Q: The target is a bacterial transcriptional regulator of the BlaI/MecI/CopY family: MTTAMRKNSERPPLSKSEWALMNLCWKRGRATARQIYEDSLARRRRDYRTVKTMLDRIAAKGYLKVEKLGPLCLYTPVVSRREATSRAIREFIDVVLDRTLAPLFLHLAEEEDLDEEELAALRRLIEKEERS

The starting design is a 93-residue minibinder: SKDAETKQAIITLKMLFLLYFAIFEEAKKAAKESKDKEVVNLSEVAVLAHTFAMRDVIDGLKDIYETTPNPALKKFGKKVHDDSKAKLDAGLA

Where do they meet?

A: At a mostly helical site. Binder helix 1 lies along target residues including F92, L101, L104, L108 and L125, and reaches the acidic E112, E117 and E118. Binder helix 2 also covers the target's F92, along with W19, N23, R81 and I89. All structures and binding effects here are predictions, not measurements.

Q: The first step replaces A with R at binder position 46. Is predicted binding stronger or weaker?

A: Far weaker. The alanine rests against target F92, whereas the arginine variant has no reliable bound arrangement. Its contacts are therefore uncertain, but a long, charged side chain probably does not fit. The starting design remains the baseline, the best so far.

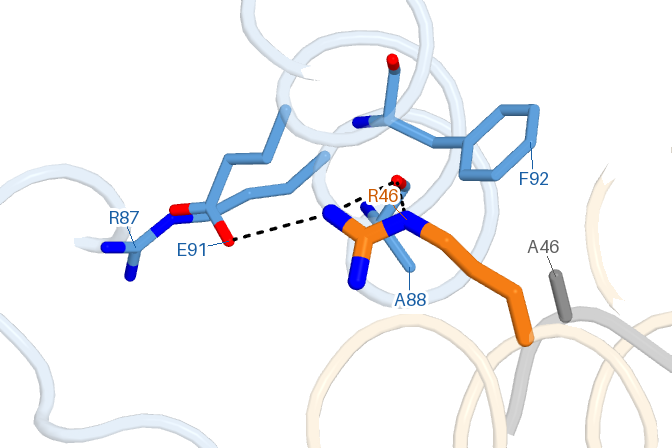
A to R at binder position 46, with the old side chain gray, the new one orange, and target R87, A88, E91 and F92 blue. The close-ups each come from a single predicted structure, whose polar contacts are dashed; only those that persist from model to model count as bonds in the text.

Q: Does K to E at position 87 weaken binding?

A: No, predicted binding looks unaffected. This helix 3 lysine only grazes target E112, and glutamate makes no lasting contact, so little seems at stake. Lysine stays.

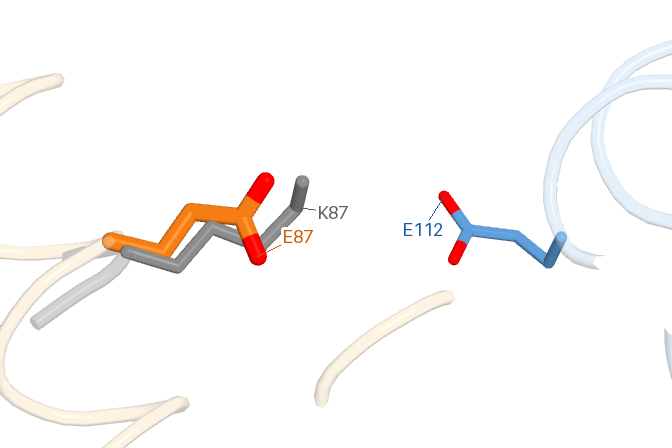
K to E at position 87, with target E112.

Q: What is the expected affinity change for A to N at position 27?

A: A decrease, so alanine stays. Both residues lean on target F92 from helix 1, and binder E26 even gains contact with target L97. A larger, polar amide may be poorly suited to the spot beside that aromatic ring.

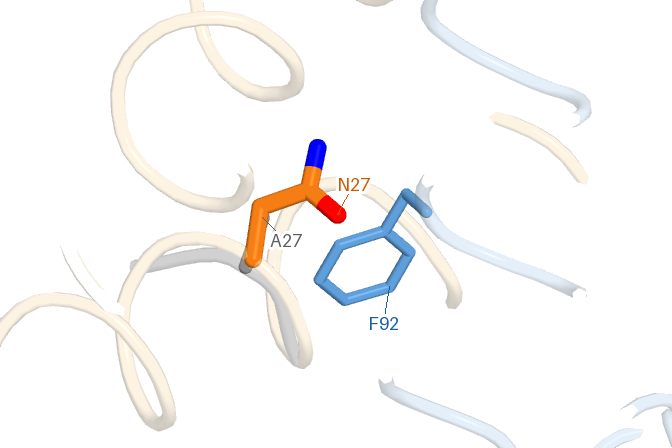
A to N at position 27, with target F92.

Q: What happens to binding if we go with H to Y at position 50?

A: It is predicted to be roughly unchanged. Either ring on helix 2 meets target I89. Binder L42 picks up target V96, while binder Y20, A22 and S43 lose target I89, L104 and F92, respectively. The baseline keeps histidine.

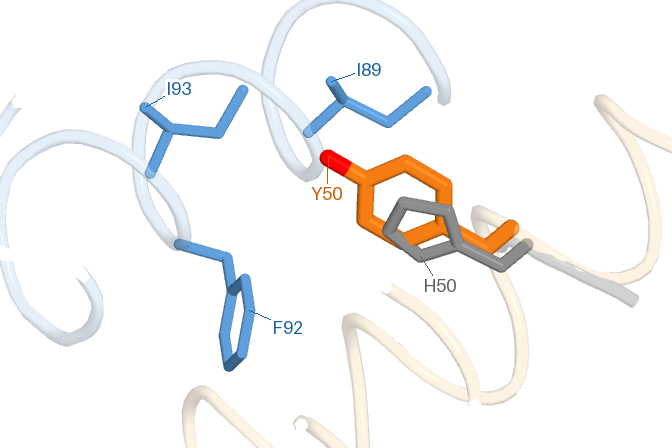
H to Y at position 50, with target I89, F92 and I93.

Q: Pick the word for binding with F to N at position 52: stronger or weaker?

A: Stronger, in the prediction. On helix 2, phenylalanine simply lies against target N23 and R81. Asparagine keeps the R81 contact, adds a backbone hydrogen bond with it, and hydrogen-bonds to N23. Binder L19 also reaches target L101. A small amide seems to match this polar patch better than a nonpolar ring, and N52 enters the baseline.

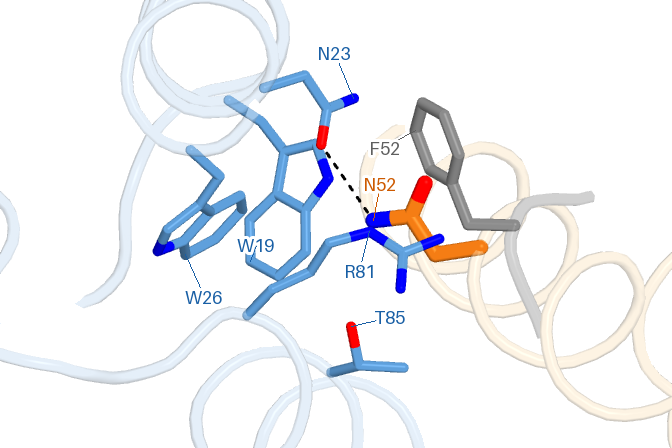
F to N at position 52, with target W19, N23, W26, R81 and T85.

Q: Does L to K at position 18 weaken that baseline's binding?

A: No, computed binding holds level. Lysine preserves leucine's contact from helix 1 to target E112 and adds a salt bridge. The cost of drawing both charges away from water may cancel their attraction. Leucine is retained.

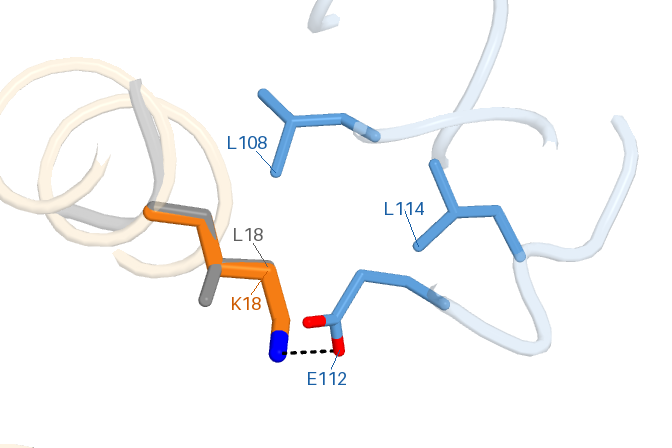
L to K at position 18, with target L108, E112 and L114.

Q: What affinity change is expected from L to F at position 16?

A: None to speak of. Both helix 1 side chains touch target L125. Binder Y20 gains a hydrogen bond to target E129 and binder I23 meets target I93, but contacts with target L101, L104 and L108 drop away. These shifts may offset each other, and the replacement is not kept.

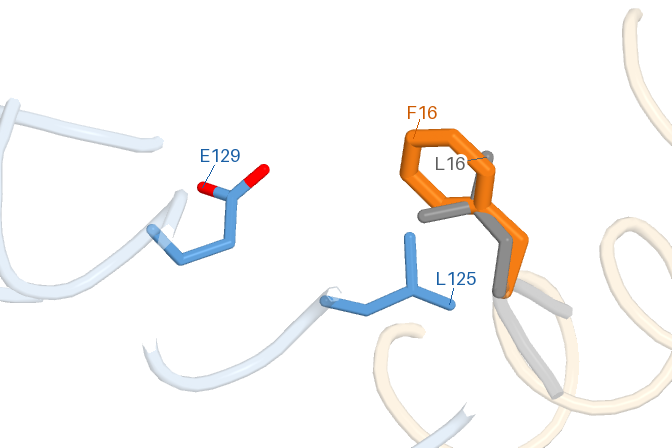
L to F at position 16, with target L125 and E129.

Q: What happens with L to T at position 19?

A: Predicted binding gets weaker. From helix 1, leucine reaches target L101, L125 and I126. Threonine only brushes target L108, L122 and L125, and binder A22 loses target L108. Threonine is probably too short and polar for this hydrophobic surface, so leucine stays.

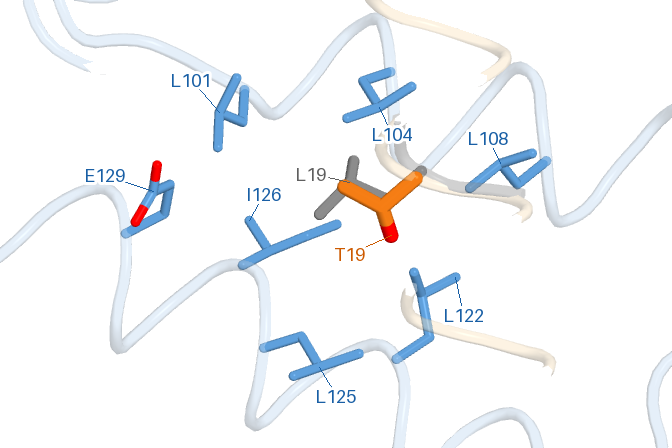
L to T at position 19, with target residues including L101, L108, L122, L125 and I126.

Q: Stronger or weaker for N to E at position 52?

A: Weaker, as modelled. Glutamate forms a salt bridge with target R81 but gives up asparagine's hydrogen bonds to target N23 and R81, and binder L19 loses target L101. Together with the phenylalanine comparison, this suggests that well-placed hydrogen bonds matter more here than bulk or charge. Asparagine remains.

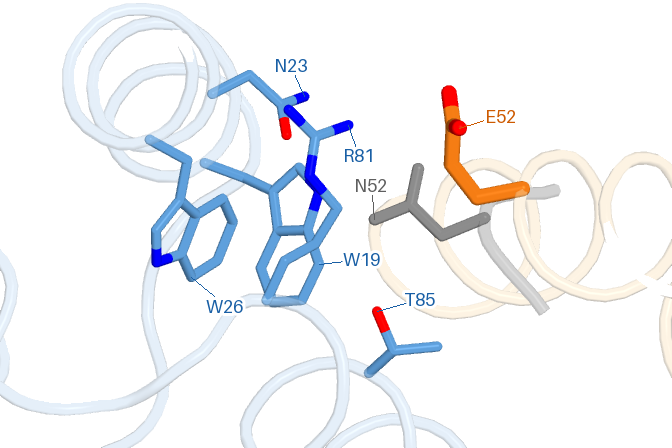
N to E at position 52, with target W19, N23, W26, R81 and T85.

Q: Does M to V at position 15 weaken binding?

A: No, it is predicted to be about the same. Valine on helix 1 keeps target E118, A121 and L122, and trades L114 for L125. Binder K87 gains a salt bridge to target E112, while binder L19 loses target L101. Methionine stays.

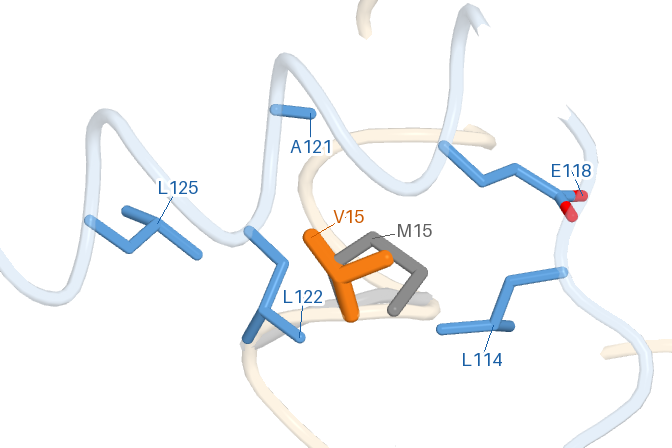
M to V at position 15, with target L114, E118, A121, L122 and L125.

Q: What is the expected affinity change for I to M at position 23?

A: An increase. On helix 1, isoleucine contacts target F92, L101 and L104. Methionine keeps L104 and swaps the others for I93 and L97, while binder S43 loses target F92. The longer, unbranched side chain may follow this hydrophobic surface more comfortably. This step adds M23 to the baseline alongside N52.

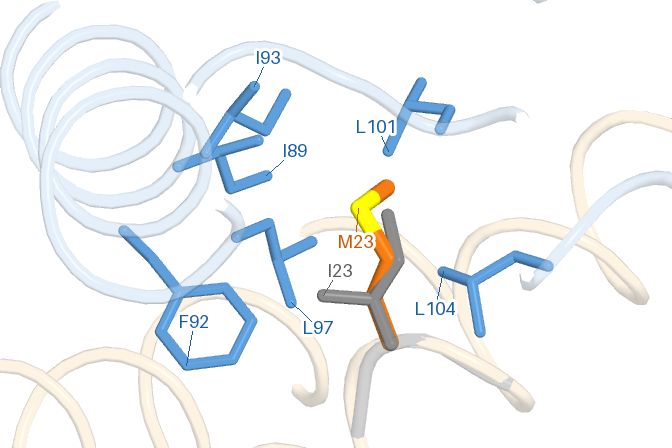
I to M at position 23, with target I89, F92, I93, L97, L101 and L104.

Q: What happens if we go with L to R at position 18?

A: Nothing really; expected binding is roughly unchanged. Leucine's packing against target E112 gives way to a salt bridge, and binder M23 loses target L97. As with lysine, pairing charges here brings no evident benefit, so leucine stays.

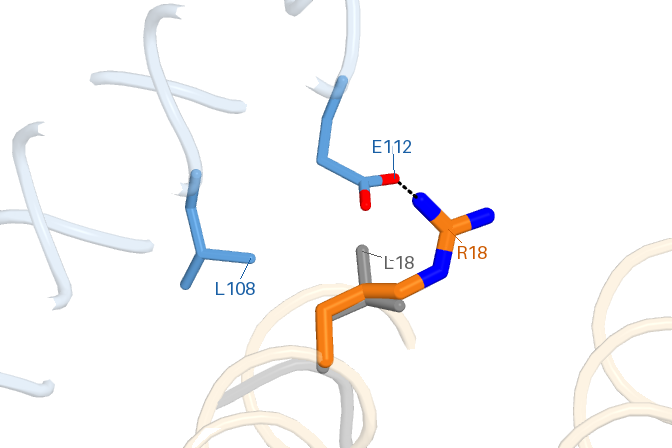
L to R at position 18, with target L108 and E112.

Q: Is binding stronger or weaker with A to M at position 46?

A: It is predicted to be weaker. Methionine touches target A88 and I89 as well as alanine's partner F92, but binder A49 loses target T85. Since arginine also does badly here, extra bulk may keep helix 2 from seating closely. Alanine is retained.

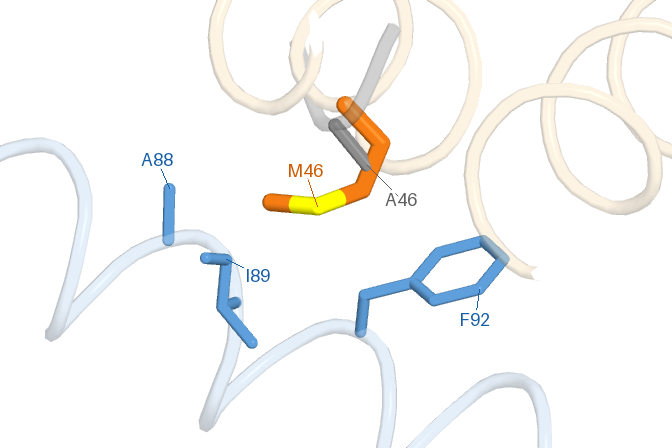
A to M at position 46, with target A88, I89 and F92.

Q: Does E to L at position 26 weaken binding?

A: No, modelled binding looks unaffected. Both residues meet target L104 from helix 1, so glutamate's carbon stem may already supply what leucine offers. The baseline is unchanged.

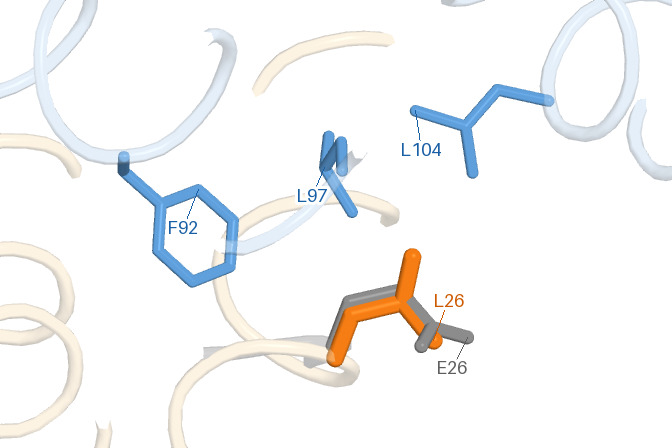
E to L at position 26, with target F92, L97 and L104.

Q: How is affinity expected to change with M to G at position 15?

A: Hardly at all. Methionine rests on target L114, E118 and L122, while glycine merely skims L122 and L125. New contacts may compensate: binder K14 and L18 settle against target E118 and L108, respectively, and binder K87 forms a salt bridge with target E112. Methionine stays.

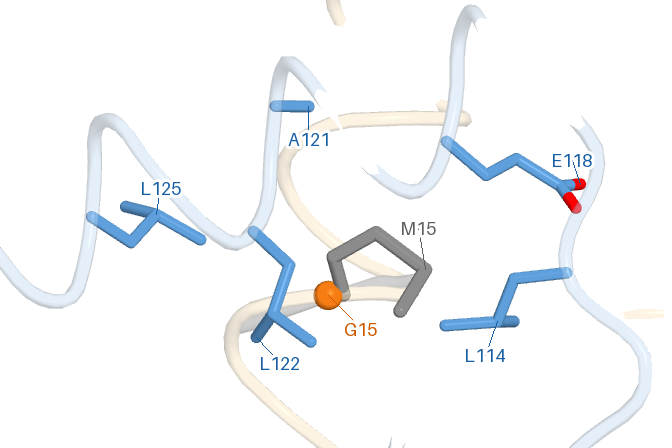
M to G at position 15, with target L114, E118, A121, L122 and L125.

Q: What happens to binding with Q to M at position 8?

A: The prediction is about level. Glutamine, early in helix 1, scarcely reaches target E117, A121 and R124. Methionine lies against E117, but a nonpolar contact with that acidic edge probably offers little. The replacement is not carried forward.

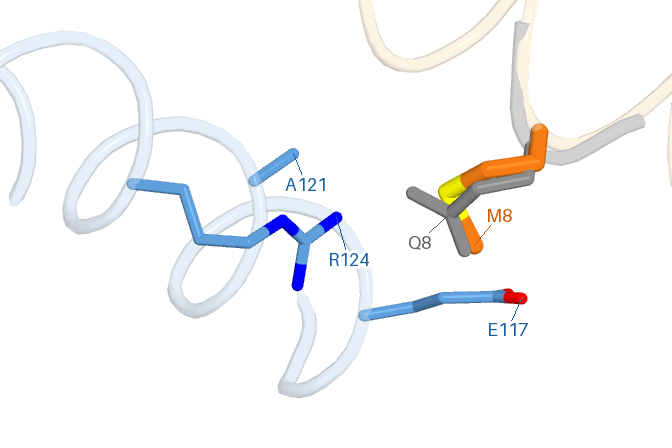
Q to M at position 8, with target E117, A121 and R124.

Q: Which design comes out best overall?

A: The one carrying F to N at position 52 and I to M at position 23: SKDAETKQAIITLKMLFLLYFAMFEEAKKAAKESKDKEVVNLSEVAVLAHTNAMRDVIDGLKDIYETTPNPALKKFGKKVHDDSKAKLDAGLA

It is predicted to bind far better than the start, with a confidently modelled interface.

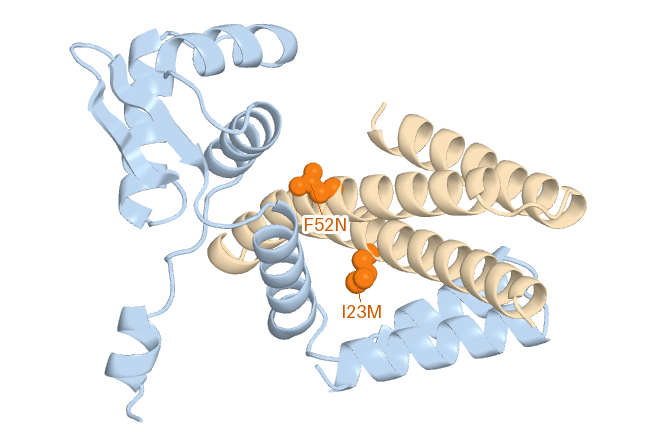
The final complex, with the target pale blue, the binder pale orange, and the replaced side chains M23 and N52 as orange spheres.

Q: So what does this target want from a binder?

A: On binder helix 1, the predictions favor hydrophobic reach: leucine at 19 toward target I126, and flexible methionine at 23 against target I93, L97 and L104. Beside target F92, they favor small alanines at binder positions 27 and 46. At binder position 52, they favor a neutral amide that hydrogen-bonds to target N23 and rests on R81.

They argue against bulk at binder position 46, asparagine at 27, threonine at 19, and phenylalanine or glutamate at 52. Binder positions 8, 15, 16, 18, 26, 50 and 87 tolerate the replacements tried without gaining from them. An added contact or salt bridge alone is no reason to expect tighter binding.